# Fitting a minibinder to a Ligilactobacillus phage protein

How can one small protein cover greasy side chains and also accommodate the charged loops beside them? That is the problem posed by this site on a phage protein from Ligilactobacillus. Its helices offer tyrosines, isoleucines and glutamines, while one nearby loop carries lysines and another is acidic.

Target sequence: MAYEIKLLIDGEKKTYVRNEPPMLIDMTNAMKYQAHQIKMYNKKDGLTDKDLDQQQKDFAMIASSFWHKQFSEKAFIAGADQESMDVLYKVIGDSLGTSDDEEQSADKSDDGKADRESARTN

Starting binder, 93 residues: DDFLIRELEKVIEKVRKGKGNKSYLRLEIAYILIGIFENYSDEEIREVLNIIVRKLGEDFARKLLRFLKNQELSEESKKYVKIFEEKIDEFFN

A model of the two together, with the target as the first chain:
Amino acid sequence: MAYEIKLLIDGEKKTYVRNEPPMLIDMTNAMKYQAHQIKMYNKKDGLTDKDLDQQQKDFAMIASSFWHKQFSEKAFIAGADQESMDVLYKVIGDSLGTSDDEEQSADKSDDGKADRESARTN
Amino acid sequence: DDFLIRELEKVIEKVRKGKGNKSYLRLEIAYILIGIFENYSDEEIREVLNIIVRKLGEDFARKLLRFLKNQELSEESKKYVKIFEEKIDEFFN
């Protein structure tokens, strides 16, 4: 599966490609992000600036590493928009193995999923 | 006001609107929910689980449950994962 991400760099949208699935390092990086998120939300108070900075750093680290450092973490932070983040969210999900359940459930669901769809409309 | 409940409601609403990546939103819900299990009263936690079951539908809820079962959780949080499973079964069966 190929992953394409676009970043705004020097006023241009540049496209970067990764052709390999997540590897062990990508899985490890995603698990580090997960650990940080669980710790960050283990409180009743609001998120601090440091929490948000850590989250941004984690995203940049994952993205830069996944695309073989074709761009720096700083370039990711400065140039990623919502479309870029949507691709990264898919990378994180794939690296943690969560996308397979959703894909298989959608493809192999019996008629009971149609009933579930009706219940979700409230 | 309760920060975690507000964050959870934001993510639930994104799921309901079909916005963003569903697998990632399920992870966010899971992270917030673990925080709720560790920091809220039994009554509050049970109400949150009712809201999830009611608003997100069976397929999403069961995938969320499966993810939570695979996490290294405290014994208290494991209790609420079991309660979540019971609520899913009760509501959809």

All structures and binding effects described here are predicted by computation, not measured in a laboratory. Each candidate is made from the working design, the best so far, and compared with it.

## 1. What does L27I do in the binder's helix 2?

L27I is expected to reduce affinity sharply. The binder's Leu27 rests against target Leu96 and Thr98, but with isoleucine no reliable bound arrangement emerges. Isoleucine is just as greasy but branches nearer the backbone, so shape probably matters here. Leucine stays.

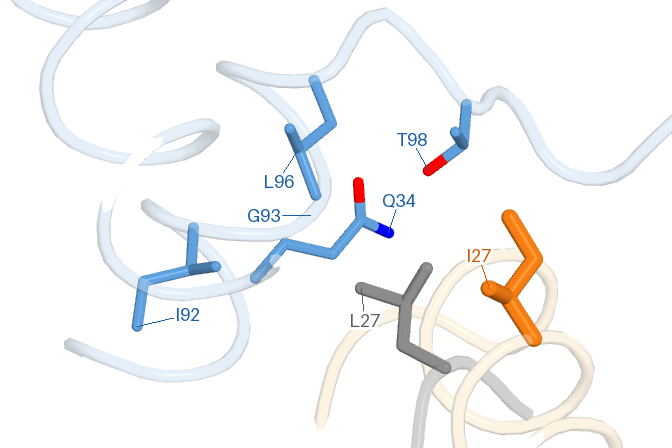
The L27I replacement near target Leu96 and Thr98, with the old side chain gray, the new one orange and target residues blue. The close-ups each come from a single predicted structure, whose polar contacts are dashed; some don't hold up in repeat predictions, and the text doesn't count them.

## 2. How does Y40V affect the loop after helix 2?

Y40V makes a poorer predicted binder and is dropped. The binder's Tyr40 lies against target Lys44, while the shorter valine finds no lasting contact. The binder also shifts: its Glu28 gains a hydrogen bond to target Tyr41, and its Asn39 leaves target Lys43. The cost may lie in this rearrangement.

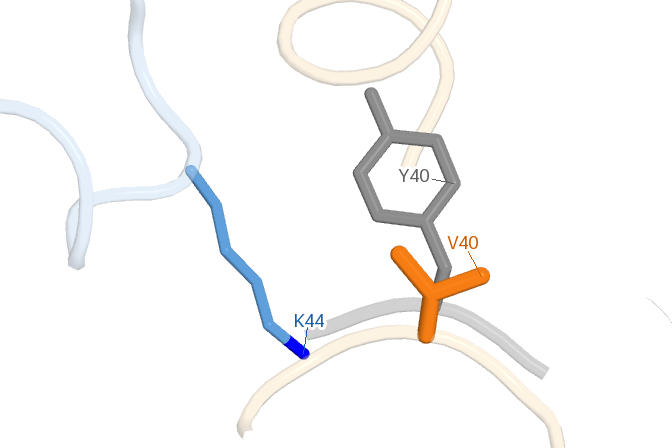
The Y40V replacement beside target Lys44.

## 3. What follows from I32M in helix 2?

The I32M candidate comes out behind in the prediction. Methionine touches target Tyr41 as isoleucine does, but the binder moves. Despite a new hydrogen bond to target Asp101, it loses contacts with target Gln34, Ile38 and Lys44. The more rigid isoleucine may seat the helix better, and it remains.

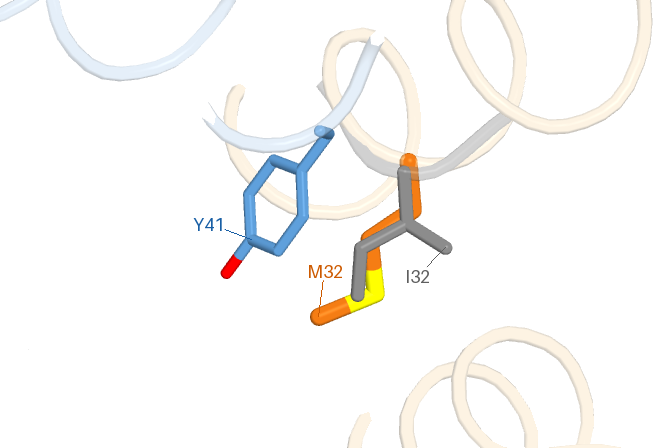
The I32M replacement next to target Tyr41.

## 4. What happens when F3K is paired with Y31F?

Together, F3K and Y31F score far below the working design, and neither is kept. The binder's Phe3, in helix 1, normally nestles against target Tyr41 and the loop from Lys44 to Leu47. Its Tyr31, in helix 2, covers target Gln34, Gln37, Ile38 and Tyr41 and hydrogen-bonds to Gln34. With a ring swapped for a charge and a hydroxyl removed, the candidate has no dependable placement on the target.

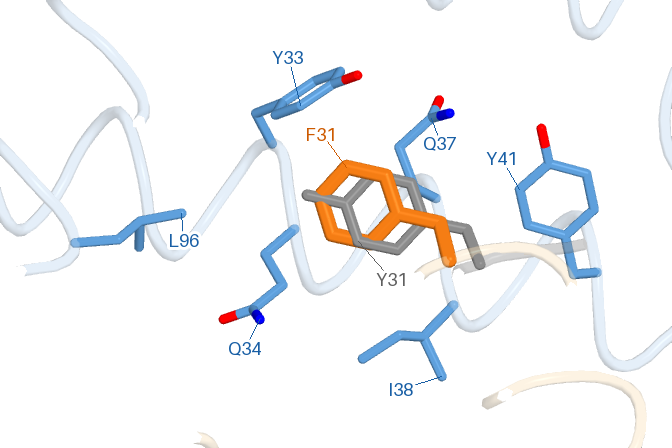
The Y31F replacement among target Tyr33, Gln34, Gln37, Ile38 and Tyr41.

## 5. What happens when F3W is paired with Y31F?

F3W with Y31F is expected to enhance affinity, and the pair enters the working design. Trp3 lies against target Tyr41 and its adjoining loop, now touching Lys43 instead of Asp45. Phe31 gives up the hydrogen bond to target Gln34 but adds contact with Tyr33. As the binder shifts, its Ser23 bonds to the backbone of target Thr98 and Ser99.

Neither replacement can claim the gain alone. However, this candidate differs from the previous one only at position 3, where tryptophan fares far better than lysine. A broad ring probably suits that surface better than a positive charge beside the target's lysines.

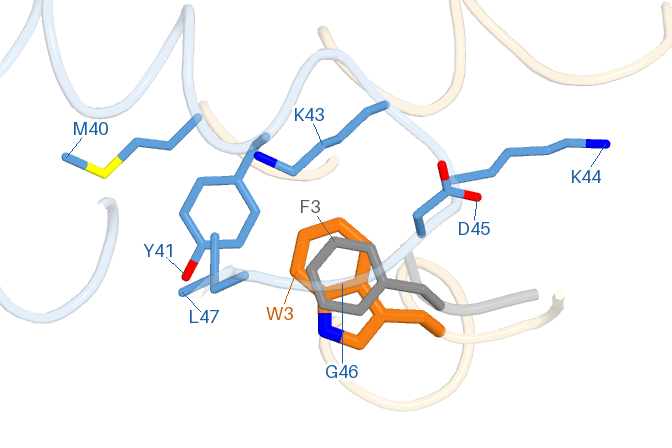
The F3W replacement by target Tyr41 and the loop from Lys43 to Leu47.

## 6. How do K22R and R26W fare in helix 2?

K22R with R26W gives a much poorer predicted binder, so both are discarded. The binder's Lys22 touches target Asp100, whereas Arg22 has no stable partner. Arg26 forms a salt bridge with Asp100 and a hydrogen bond to the backbone of target Thr98, whereas Trp26 merely leans on Thr98. Losing a positive charge beside an acidic loop is a plausible cause, though the two effects cannot be separated.

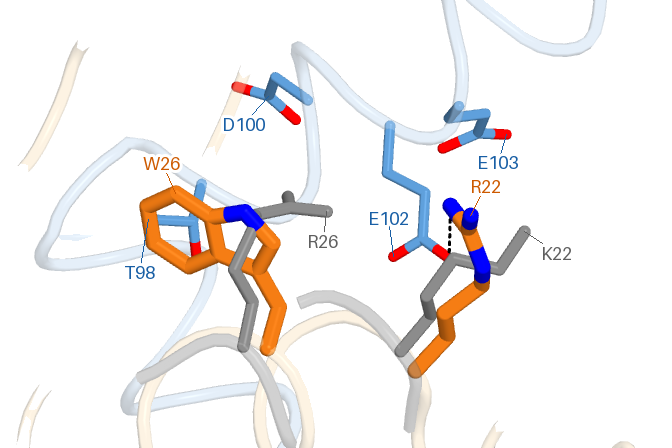
The R26W and K22R replacements near target Thr98, Asp100 and Glu102.

## 7. What do S23A and R26K do in the same helix?

In the prediction, S23A with R26K comes out behind and is set aside. The binder's Ser23 hydrogen-bonds along the target loop from Thr98 to Asp100, while alanine only grazes it. Lys26 keeps the bond to the Thr98 backbone but loses the salt bridge to Asp100. Arginine's longer, forked side chain may bridge those partners better, but either replacement could be responsible.

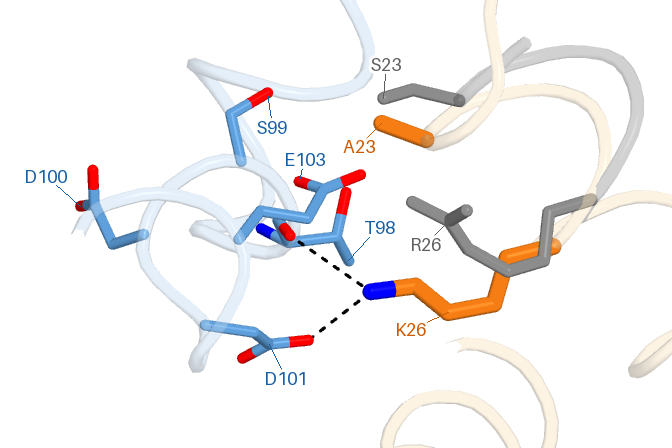
The S23A and R26K replacements facing target Thr98, Ser99 and Asp100.

## 8. What does N39Q change at the end of helix 2?

N39Q is expected to reduce affinity, so asparagine stays. The binder's Asn39 hydrogen-bonds to target Asn42 and lies against Lys43 and Lys44. Glutamine, one carbon longer, bonds instead to the backbone of target Tyr41, Lys43 and Lys44. The binder shifts, and its Tyr40 loses target Lys44. New hydrogen bonds apparently do not make up for the altered fit.

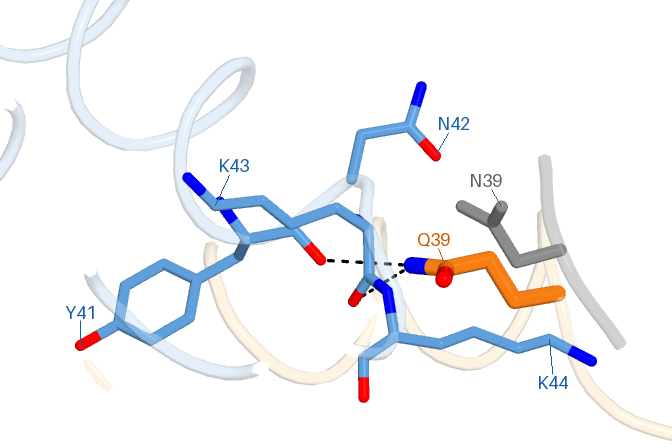
The N39Q replacement beside target Tyr41, Asn42, Lys43 and Lys44.

## 9. What is the effect of Y24I in helix 2?

Y24I scores far below the working design and goes no further. The binder's Tyr24 fits against target Tyr33, Tyr89 and Ile92 and hydrogen-bonds to Tyr33. Isoleucine retains only Tyr89. This patch seems to need the reach of a ring, its hydroxyl, or both.

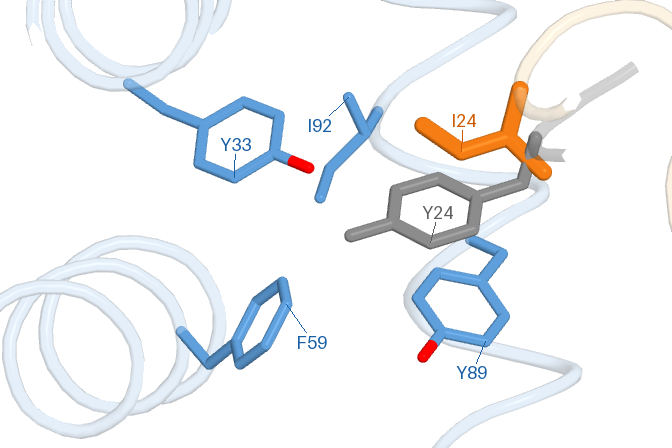
The Y24I replacement near target Tyr33, Tyr89 and Ile92.

## 10. How does I34M play out in helix 2?

I34M leaves predicted affinity about the same and is not adopted. Both side chains touch target Ile38, although the binder moves and loses contacts with target Ser99 and Gln34. Either greasy residue appears adequate here.

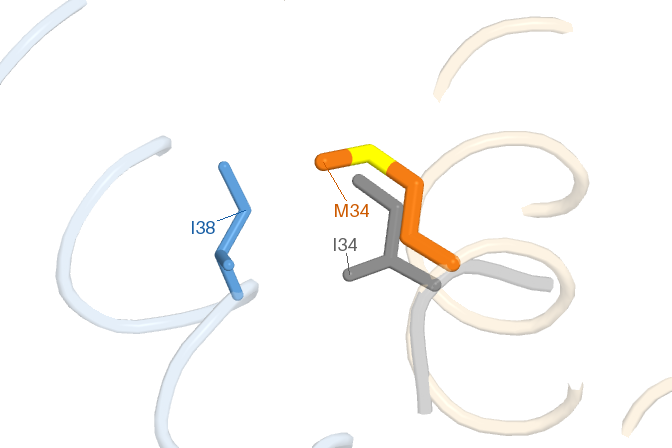
The I34M replacement against target Ile38.

## 11. What does S23G do opposite the target's acidic loop?

S23G comes out ahead in the prediction and joins the working design. Serine's network of hydrogen bonds to target Thr98, Ser99 and Asp100 gives way to a bond from the glycine backbone to Thr98, and the binder shifts. The contacts alone do not explain the gain. Having no side chain may let the helix settle against the loop more comfortably, something the alanine tried earlier might not allow.

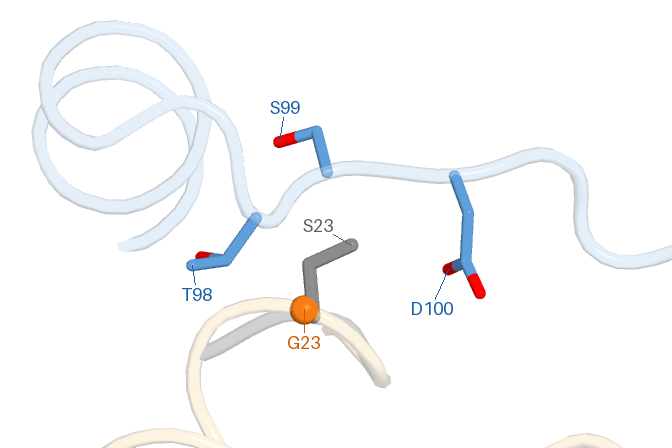
The S23G replacement by target Thr98, Ser99 and Asp100, with the old binder laid onto the new pose.

## 12. How does L27M compare with the working design?

L27M is a poorer predicted binder, and leucine stays again. Methionine meets the same target residues, Leu96 and Thr98, so the contacts offer no explanation. Taken with the isoleucine result, this suggests that leucine's particular shape fits better than either the flexible chain or the early branch.

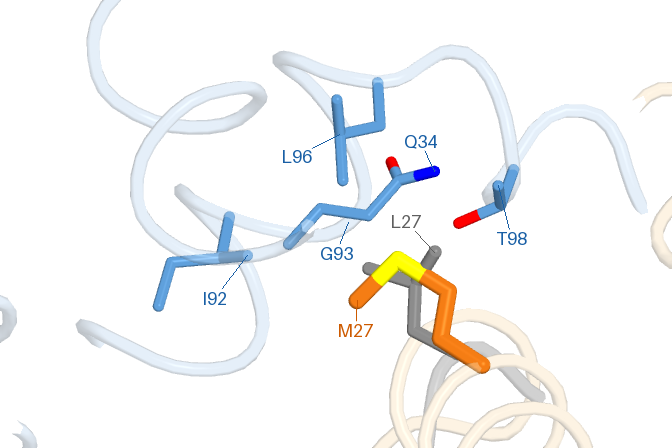
The L27M replacement near target Leu96 and Thr98.

## 13. What comes of F67T together with Q71E?

A large drop in affinity is expected from F67T with Q71E, and the pair is rejected. The binder's Phe67, in helix 4, touches target Thr98, which threonine fails to hold. In the following loop, Glu71 preserves glutamine's hydrogen bond to target Gln34. The missing ring may matter, but so may the added negative charge, and neither is tested alone.

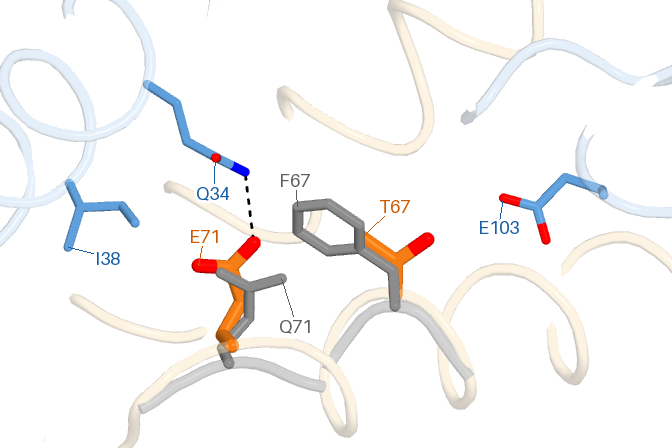
The Q71E and F67T replacements with target Gln34, Ile38 and Glu103, the old binder being laid onto the new pose.

## 14. What does F31W do in the middle of helix 2?

F31W scores above the working design and is carried forward. Tryptophan covers target Gln34, Gln37, Ile38 and Tyr41, as phenylalanine does, and also Tyr33. It restores a hydrogen bond to Gln34, while the binder's Asn21 picks up target Lys90. A large ring with its own hydrogen-bond donor likely suits this partly greasy, partly polar face.

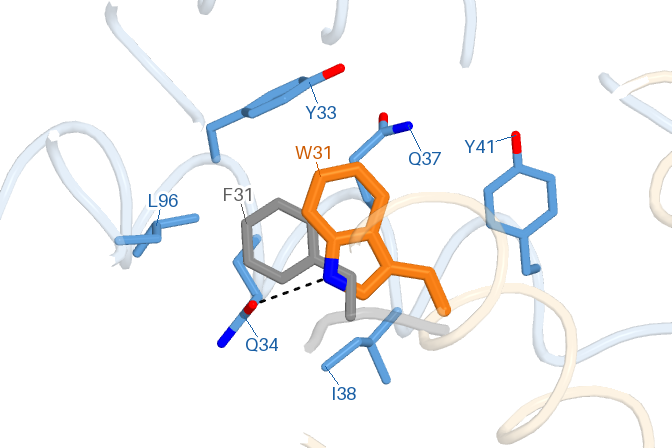
The F31W replacement among target Tyr33, Gln34, Gln37, Ile38 and Tyr41.

## 15. What does Y40M do in the binder's loop?

Y40M scores about level with the working design, so tyrosine remains. The binder shifts and methionine makes no consistent contact in place of tyrosine's with target Lys44. That contact therefore seems dispensable, and its loss is unlikely to be the whole reason valine fared worse in an earlier design.

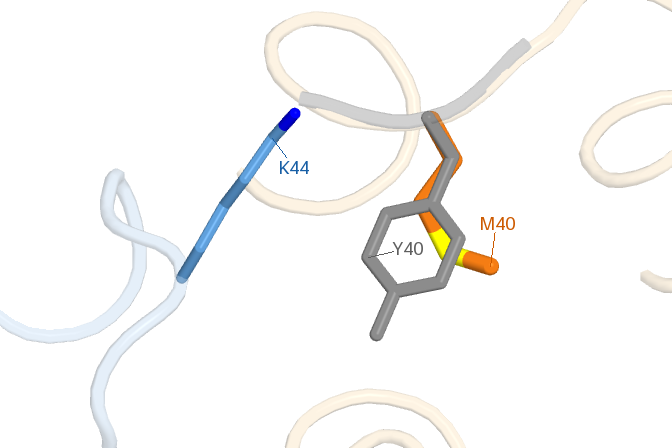
The Y40M replacement beside target Lys44.

## 16. How does N39W fare next door?

With N39W, predicted affinity is essentially unchanged, and asparagine is retained. Tryptophan keeps the hydrogen bond to target Asn42 and lies against Asn42, Lys43 and Lys44, while the binder's Gln71 loses its bond to target Gln34. There appears to be room for bulk here, so size alone cannot explain the glutamine result.

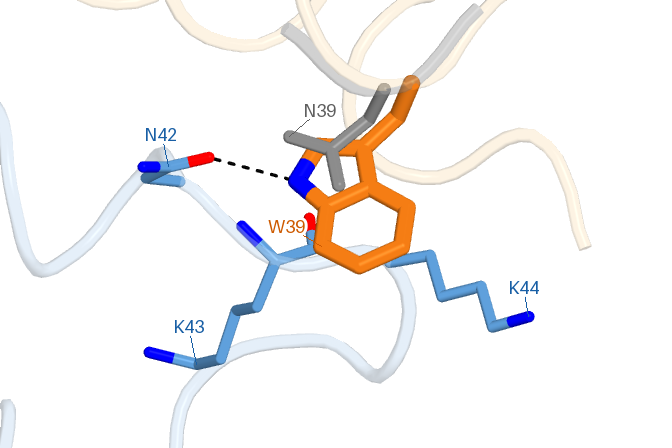
The N39W replacement by target Asn42, Lys43 and Lys44.

## 17. What is the effect of Y40E near target Lys44?

Y40E comes out roughly even in the prediction and is not taken up. Glutamate could in principle pair with lysine, but it only brushes target Lys44, where tyrosine packs against it. The bond from binder Gln71 to target Gln34 is also lost. A nearby opposite charge does not guarantee a salt bridge.

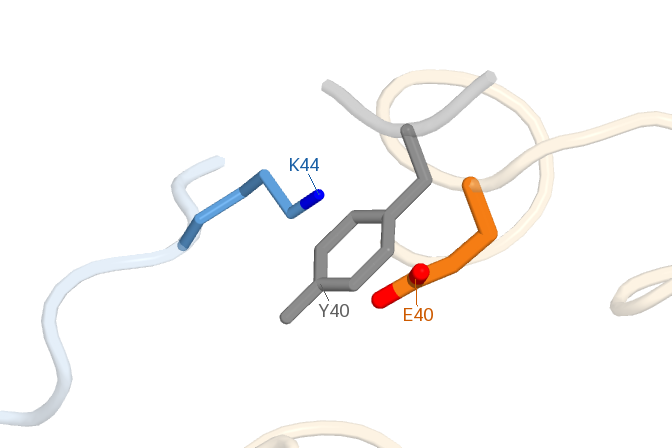
The Y40E replacement near target Lys44.

## The resulting design

The best design is candidate 14, which differs from the start by F3W, S23G and Y31W. It is a far better predicted binder than the starting design, and its interface is modelled with confidence.

Final sequence: DDWLIRELEKVIEKVRKGKGNKGYLRLEIAWILIGIFENYSDEEIREVLNIIVRKLGEDFARKLLRFLKNQELSEESKKYVKIFEEKIDEFFN

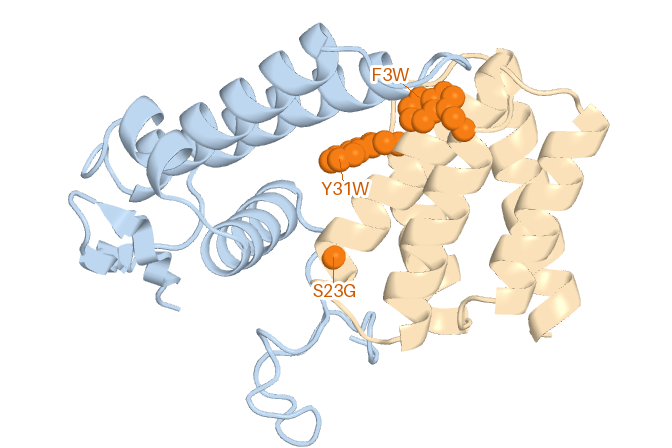
The whole final complex, with the target pale blue, the binder pale orange and the side chains that differ from the start as orange spheres.

## What does this target want from a binder?

The predictions favor aromatic side chains at the main packing sites. These are binder Trp3 against target Tyr41 and its lysine-bearing loop, Tyr24 against target Tyr33, Tyr89 and Ile92, and Trp31 across the target helix from Tyr33 to Tyr41. All of them also form hydrogen bonds in the final model. Around them, shape appears to count, with leucine preferred at binder position 27 and isoleucine at 32.

Facing the target's acidic loop, the predictions favor glycine at binder position 23. They also support keeping Arg26, which pairs with target Asp100, and Phe67, which touches target Thr98, though these two were changed only alongside other residues. Binder positions 34, 39 and 40 accept some alternatives without predicted gain.

The predictions argue against lysine at binder position 3, isoleucine at 24 or 27, methionine at 27 or 32, glutamine at 39 and valine at 40. Across this site, they favor a good fit over simply adding hydrogen bonds.